# Redesigning a Minibinder Against a Tail Protein

The target is a tail protein known from metagenomes.

Target sequence: MASALNTEKIFSKIAIAMYDHDPGATTAIICSGDGGTTKNYVDMLSYGRFGVEAMLSVIGSSSGMTLLEIVACAATNFSSVVVVKTTGTIAADAVGDYAVLECTAEEIAQLATDNSAALRYAAARITCSNAGDECVVTYILAEPRFAYSGLTATTISA

Starting binder: SRRRLRRLVMILASLRALKMALEWIRESERDGEDRREIEDMLRAVERAIEVLRAMVEEEKRRQ

Here is the predicted structure of the unmutated complex.
Amino acid sequence: MASALNTEKIFSKIAIAMYDHDPGATTAIICSGDGGTTKNYVDMLSYGRFGVEAMLSVIGSSSGMTLLEIVACAATNFSSVVVVKTTGTIAADAVGDYAVLECTAEEIAQLATDNSAALRYAAARITCSNAGDECVVTYILAEPRFAYSGLTATTISA
Amino acid sequence: SRRRLRRLVMILASLRALKMALEWIRESERDGEDRREIEDMLRAVERAIEVLRAMVEEEKRRQ
């Protein structure tokens, strides 16, 4: 009789992080609650797949998000980035409007080769047309690189 | 209020994150019964998204 062999662990396959993006500027800003000072990023050595959704939560005046990008960098300061994916110019002009992008670690690795760069980290970079615009930004991560096969004490049967 | 609108947007964003996660899980799921359960969950999440979008629109009109 099969005991705990139906042990698909959904939470070990997907990670979700949600951030308030408050750029305070109309330039492209890495996902940040403090105008770009504290940057929210992911380590793409740990995951094979990365998705970003940015949803407009506050409109400062009459327009909102005009560009969403996934960018990669060798360092966590994101001072020299490679664009992995882009929406191009968009018009997310009402609260609740959103944009979505996704990429794979393989796509980033190819770009690392093409640009002779060690692209390890990825983040959302967002351009808003008004300094008062704010977004909810969600990172979705999948295909974890490191299996937890060495965690023998954590096997739990349903 | 502006606080309620932000809260509704957060819930809507969470539902859309759940939708994307379920779509990715469905892509790799090979068991027919488990795949059907994921598809049922996706339909329920999509209905919830529709409800939340309507609530966001109503709250925007109250602003």

Every structure and outcome below is computed, not measured: a structure prediction model's view of the interface stands in for experiment.

## Round 1: A21R, E27M, D34E

What happens with A to R at position 21, E to M at position 27 and D to E at position 34? In the parent sequence, A21 on helix 1 sits against target I14, E27 forms a salt bridge with target R49, and D34 on helix 2 lies near target E8, a like charge.

Result: The trio is strongly disfavored by the calculation, so the parent stays. The model no longer settles on a placement, leaving no new contacts to read. One inference is that a long, charged arginine suits the greasy spot by I14 poorly.

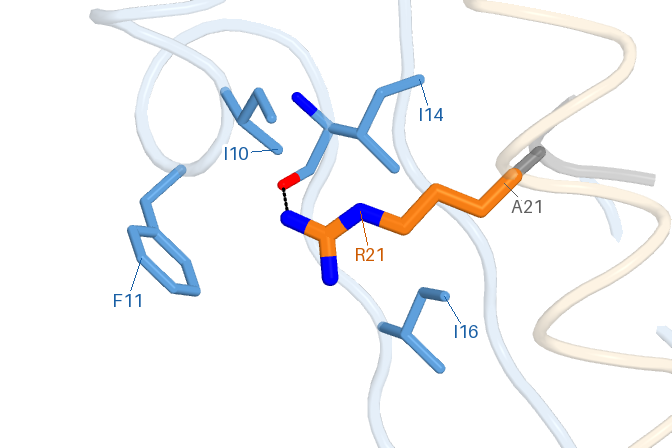
Binder A21R, with the old side chain in gray, the new one in orange and target residues I10, F11, I14 and I16 in blue. Dashes in these pictures mark polar contacts in a single prediction; only those that persist from model to model count as bonds in the text.

## Round 2: R6K, A13G, E29Q

Can helix 1 take R to K at position 6 and A to G at position 13, with E to Q at position 29 in the loop? R6 touches target V58 and pairs with target E134, A13 rests on target V136, and E29 lies near target E8.

Result: This version underperforms in silico, and the parent is kept. K6 holds the salt bridge to E134 but loses V58. G13 makes only faint contacts, and Q29 makes no lasting one. Glycine has no side chain, so lost hydrophobic contact at 13 may contribute.

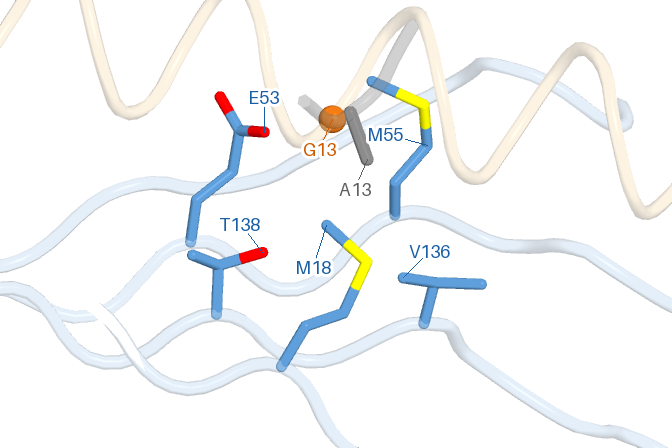
Binder A13G beside target residues M18, E53, M55, V136 and T138.

## Round 3: L5M, R6I, L12N

What if L becomes M at position 5, R becomes I at position 6 and L becomes N at position 12? All three are on helix 1: L5 meets target V95, R6 pairs with target E134, and L12 covers target M55.

Result: Affinity is expected to fall sharply, and the parent remains in place. No reliable placement emerges. Isoleucine cannot form the charge pair with E134, and asparagine is more polar than leucine; either could plausibly hurt, but the round cannot separate them.

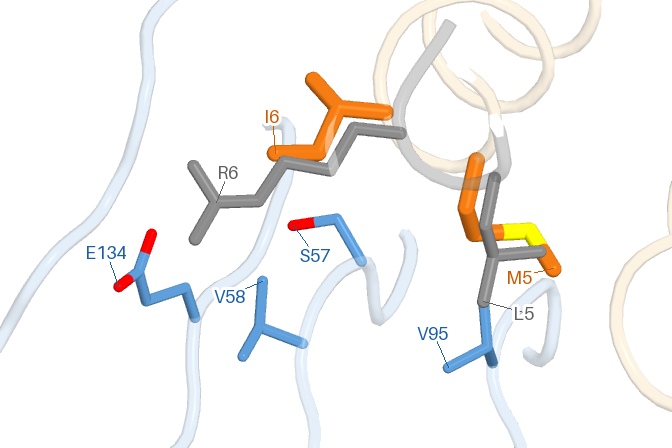
Binder R6I and L5M near target residues S57, V58, V95 and E134.

## Round 4: A17M, E57T, K60E

Does a larger residue fit mid-helix? The replacements are A to M at position 17, E to T at position 57 and K to E at position 60. A17 touches target I16 and I140. On helix 2, E57 grazes target V95, while K60 rests on V95 and hydrogen-bonds to its backbone.

Result: The modelled interface deteriorates badly, and the parent sequence is unchanged. M17 keeps I16 and swaps I140 for T138, while E60 retains both contacts with V95. These contacts do not explain so large a drop, though crowding by the bulkier methionine is one possibility.

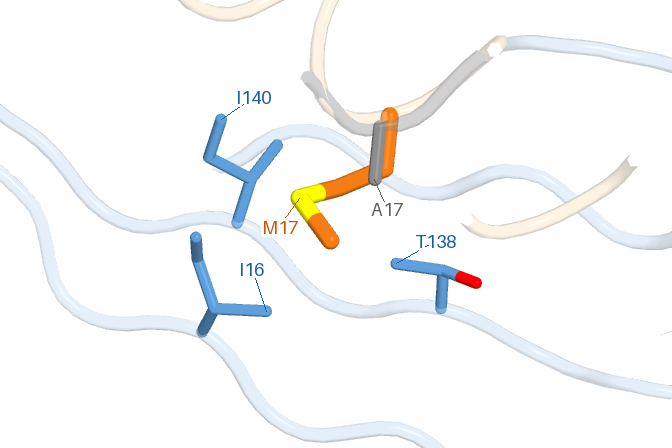
Binder A17M with target residues I16, T138 and I140.

## Round 5: R6A, R16K, E27Y

How much do three charged positions on helix 1 matter? Here R goes to A at position 6, R to K at position 16 and E to Y at position 27. R6 pairs with target E134, R16 with target E53 while also hydrogen-bonding to target Y98, and E27 with target R49.

Result: The calculation predicts much weaker binding, so nothing is carried forward. The model finds no dependable placement. Alanine and tyrosine cannot supply the charges at 6 and 27, a likely contributor, but the share of each replacement is unknown.

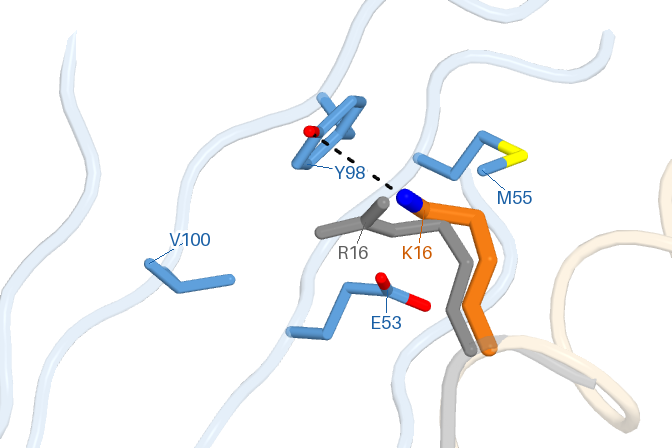
Binder R16K facing target residues E53, M55, Y98 and V100.

## Round 6: R6K, M10W, D34L

Would an aromatic residue suit the middle of helix 1? M becomes W at position 10, alongside R to K at position 6 and D to L at position 34. M10 touches target M18 and V136, R6 pairs with target E134, and D34 sits near target E8.

Result: The trio outperforms the parent in silico and becomes the new parent sequence. W10 keeps both old contacts and adds Y19 and D20. K6 bridges to D20 and E134, and L34 reaches I10, as does the nearby I38. The broader contact of a large aromatic ring may help, but the gain belongs to the round as a whole.

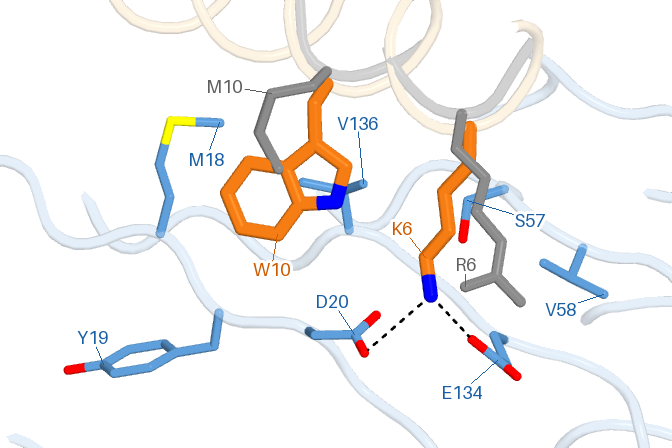
Binder M10W and R6K among target residues M18, Y19, D20, S57, V58, E134 and V136.

## Round 7: S14G, L34E, E37M

Is the new leucine needed? This round tests L to E at position 34, S to G at position 14 and E to M at position 37. Binder L34 rests on target I10, S14 on target M18, and E37 has no lasting contact.

Result: The prediction hardly moves, and the parent is retained. E34 gives up I10 for a glancing contact with the target's own L5, I38 also leaves I10, and G14 only grazes M18. M37 gains nothing lasting. Contacts are lost without a matching penalty, and the model does not show why.

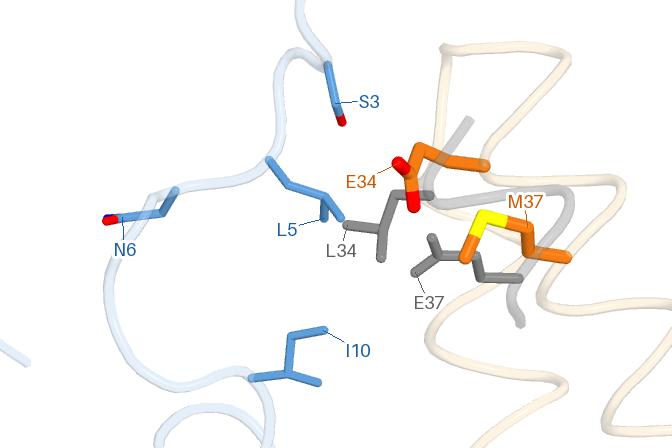
Binder L34E and E37M near target residues S3, L5, N6 and I10.

## Round 8: V9A, A13W, I38E

Can helix 1 trade bulk between neighboring turns? V becomes A at position 9 and A becomes W at position 13, with I to E at position 38 on helix 2. V9 covers target M55 and S57, A13 touches target V136, and I38 meets target I10.

Result: The modelled interface worsens greatly, and the parent stands. With no trustworthy placement, the new contacts are unknown. Tryptophan is far larger than alanine, so crowding at 13 is a reasonable inference, as is the cost of putting a charge at 38.

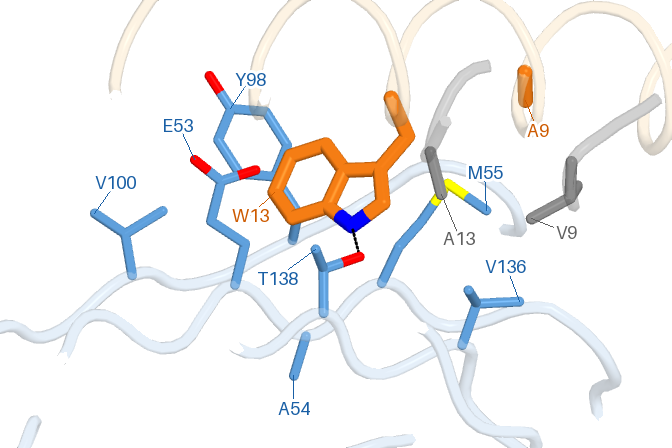
Binder A13W and V9A beside target residues E53, A54, M55, Y98, V100, V136 and T138.

## Round 9: L5Y, A21P, D31N

What does a proline do within helix 1? A becomes P at position 21, with L to Y at position 5 and D to N at position 31 in the loop. L5 touches target V95, A21 touches target I14, and D31 has no lasting contact.

Result: Predicted affinity drops steeply, and the parent is untouched. P21 still meets I14 and adds I140, but the binder shifts: K6 loses E134, and R16 loses its side-chain links to E53 and Y98. Proline commonly disrupts helices, which may account for some of this.

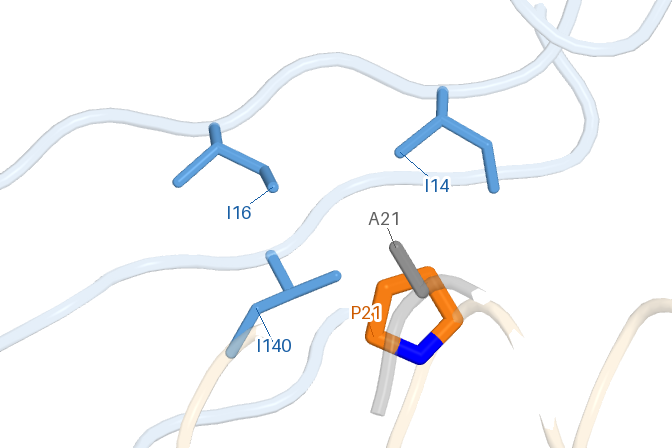
Binder A21P with target residues I14, I16 and I140.

## Round 10: A17V, E37A, K60F

Does a modest increase in size work at position 17? The replacements are A to V there, E to A at position 37 and K to F at position 60. A17 rests on target I16, E37 has no lasting contact, and K60 hydrogen-bonds to the backbone of target V95.

Result: The round is heavily disfavored by the calculation, so the parent carries on. V17 gains T138, and F60 gains I59 and A94 while keeping V95 in touch. Yet the binder shifts, and W24 loses R49, G51 and E102. Added bulk at 17 may be one cause.

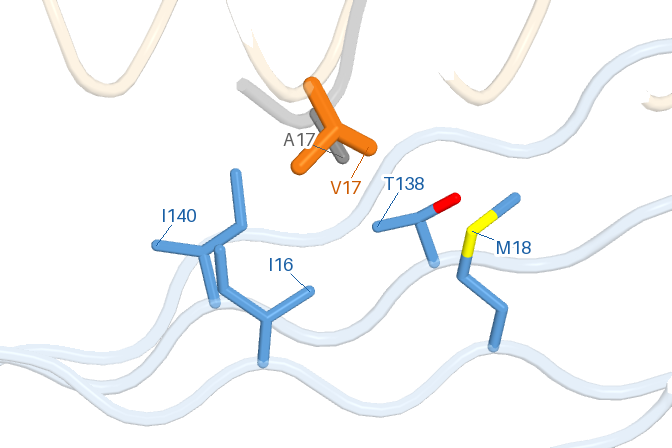
Binder A17V near target residues I16, M18, T138 and I140.

## Round 11: A17G, W24F, I25A

What if helix 1 slims down instead? A goes to G at position 17, W to F at position 24 and I to A at position 25. A17 touches target I16, W24 spans target I14, R49, F50, G51, E102, I140 and A142, and I25 meets target I10 and I14.

Result: The modelled interface improves, and this version is the new parent sequence. F24 keeps every W24 contact except I14, while G17 and A25 make only light ones. Nearby, M20 gains G51, A21 gains I16 and L22 gains F11. Smaller side chains may let the neighbors fit better, though no single replacement can be credited.

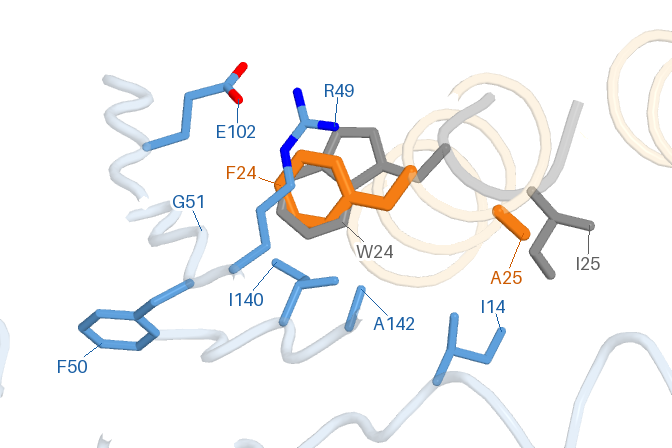
Binder W24F and I25A with target residues I14, R49, F50, G51, E102, I140 and A142.

## Round 12: L12R, S28A, E37D

Can a charge replace the leucine over M55? L becomes R at position 12, with S to A at position 28 and E to D at position 37. L12 covers target M55, S28 grazes target E143, and E37 touches and hydrogen-bonds to target N6.

Result: The change is expected to reduce affinity, and the parent is kept. R12 still touches M55 and adds a hydrogen bond to the backbone of G96, while D37 keeps its hydrogen bond to N6. The visible contacts look adequate, so the cause is unclear; arginine's charge in a hydrophobic spot is one suspect.

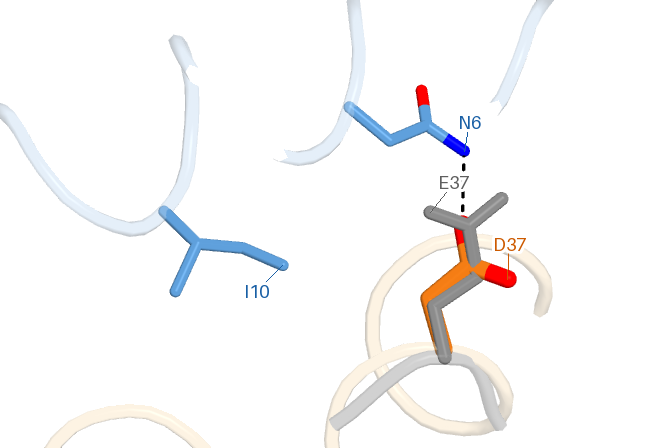
Binder E37D near target residues N6 and I10.

## Round 13: K6H, L12S, M20N

How do more polar choices fare along helix 1? K becomes H at position 6, L becomes S at position 12 and M becomes N at position 20. K6 pairs with target E134, L12 covers target M55, and M20 touches target G51, V100, E102 and I140.

Result: A large loss of binding is predicted, and the parent holds. The model cannot place the binder with confidence. Swapping two hydrophobic side chains for small polar ones probably costs contact, though the histidine may matter too.

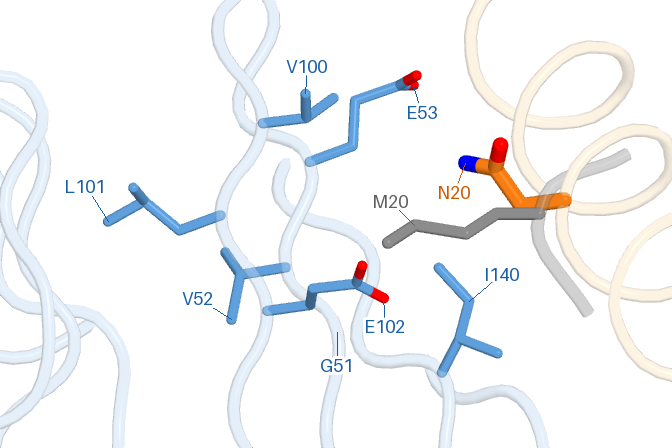
Binder M20N among target residues G51, V52, E53, V100, L101, E102 and I140.

## Round 14: R7A, L12R, E37D

What happens when L to R at position 12 and E to D at position 37 come with R to A at position 7? R7 has no lasting target contact, L12 covers target M55, and E37 hydrogen-bonds to target N6.

Result: This combination underperforms by a wide margin, leaving the parent in place. R12 again touches M55 and the backbone of G96, but D37 loses N6, L22 and M41 lose F11, and F24 loses F50. Charge at 12 remains a suspect; the contacts do not reveal what R7A adds.

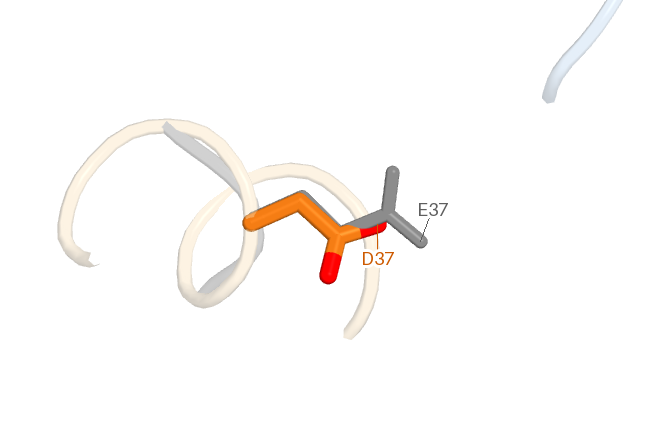
Binder E37D, with the old binder laid onto the new pose and no target residue close enough to be drawn.

## Round 15: M20I, S28A, E37D

Is methionine special at position 20, or will another hydrophobic residue serve? M becomes I there, with S to A at position 28 and E to D at position 37. M20 touches target G51, V100, E102 and I140, S28 grazes target E143, and E37 bonds to target N6.

Result: Predicted binding is essentially level, and the parent is retained. I20 keeps V100 and I140, A28 still grazes E143, and D37 keeps its hydrogen bond to N6 while touching A2. Preserved hydrophobic character at 20 may explain the tolerance.

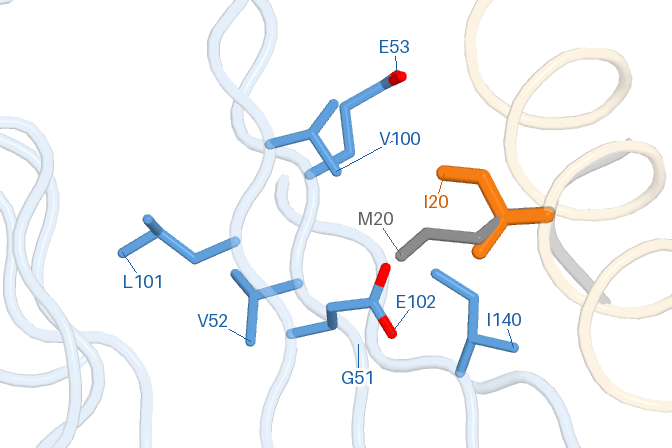
Binder M20I beside target residues G51, V52, E53, V100, L101, E102 and I140.

## Round 16: S14G, A21G, E37D

Can helix 1 lose two small side chains? S goes to G at position 14 and A to G at position 21, with E to D at position 37. S14 rests on target M18, A21 on target I14 and I16, and E37 bonds to target N6.

Result: The calculation sees no real difference, so the parent remains. G14 and G21 make only light contacts, while D37 keeps its hydrogen bond to N6. Both helix positions were small already, so little bulk is lost.

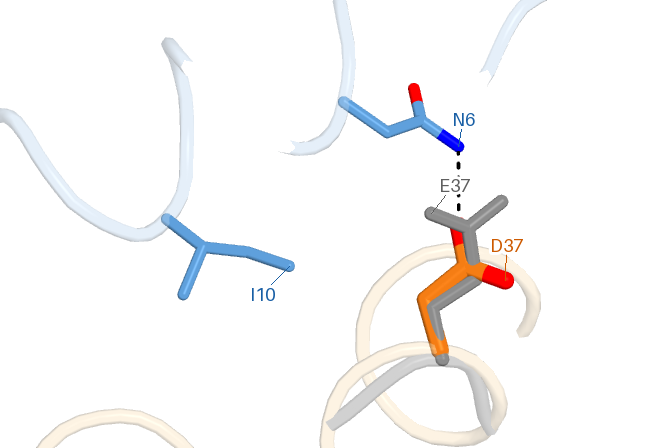
Binder E37D with target residues N6 and I10.

## Round 17: A13P, E27W, E57I

What follows from A to P at position 13, E to W at position 27 and E to I at position 57? A13 touches target V136, E27 pairs with target R49, and E57 grazes target V95.

Result: Binding is predicted to weaken greatly, and the parent is not replaced. No dependable placement appears. Proline's poor fit within a helix and the lost charge at 27 are both plausible causes.

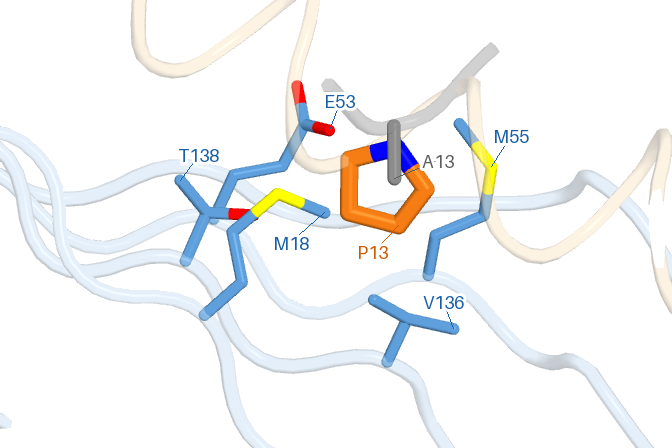
Binder A13P, laid onto the earlier design's pose, near target residues M18, E53, M55, V136 and T138.

## The final design

The best design is the parent from round 11, predicted to be far better than the start. It carries R6K, M10W, A17G, W24F, I25A and D34L.

Final binder: SRRRLKRLVWILASLRGLKMALEFARESERDGELRREIEDMLRAVERAIEVLRAMVEEEKRRQ

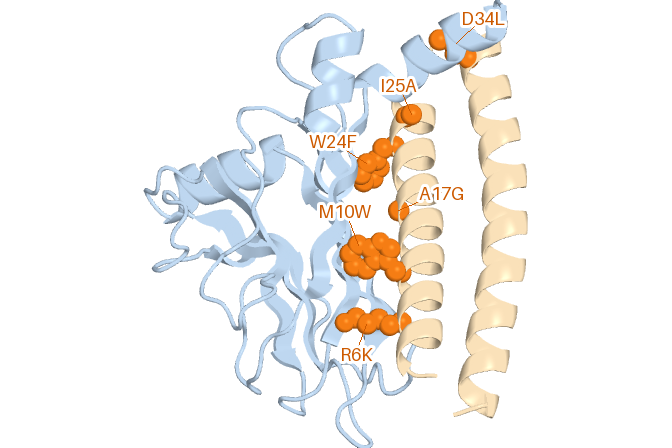
The whole final complex, with the target in pale blue, the binder in pale orange and the side chains that differ from the start as orange spheres.

## What this target wants from a binder

The predictions favor a helix 1 that lays a hydrophobic face across the target's strands, with charges at chosen points. Hydrophobic residues suit binder positions 5, 9, 12 and 20: W10 and F24 both arrived in improving rounds, isoleucine at 20 was tolerated, and every polar or charged replacement at 12 sat in a losing round. Round 15 tolerated S28A and E37D, which strengthens the suspicion against L12R in round 12 without proving it.

Size matters too. Positions 13, 17 and 21 seem to want small residues. Larger ones at 17 appeared only in losing rounds, while glycine there joined a winning one; glycine was also tolerated at 21, but at 13 it came with a loss. Proline at 13 or 21 is best avoided.

For charge, the predictions favor a positive residue at 6 facing E134, arginine at 16 facing E53 and Y98, and glutamate at 27 facing R49. All three replacements tried at 27 fell in badly losing rounds. Lysine at 60 also looks worth keeping, with less certainty. On helix 2, leucine at 34 came with a gain, yet glutamate there cost little in round 7, so its value is unsettled. Most replacements were tested in groups, so these are leads to test singly, not settled rules.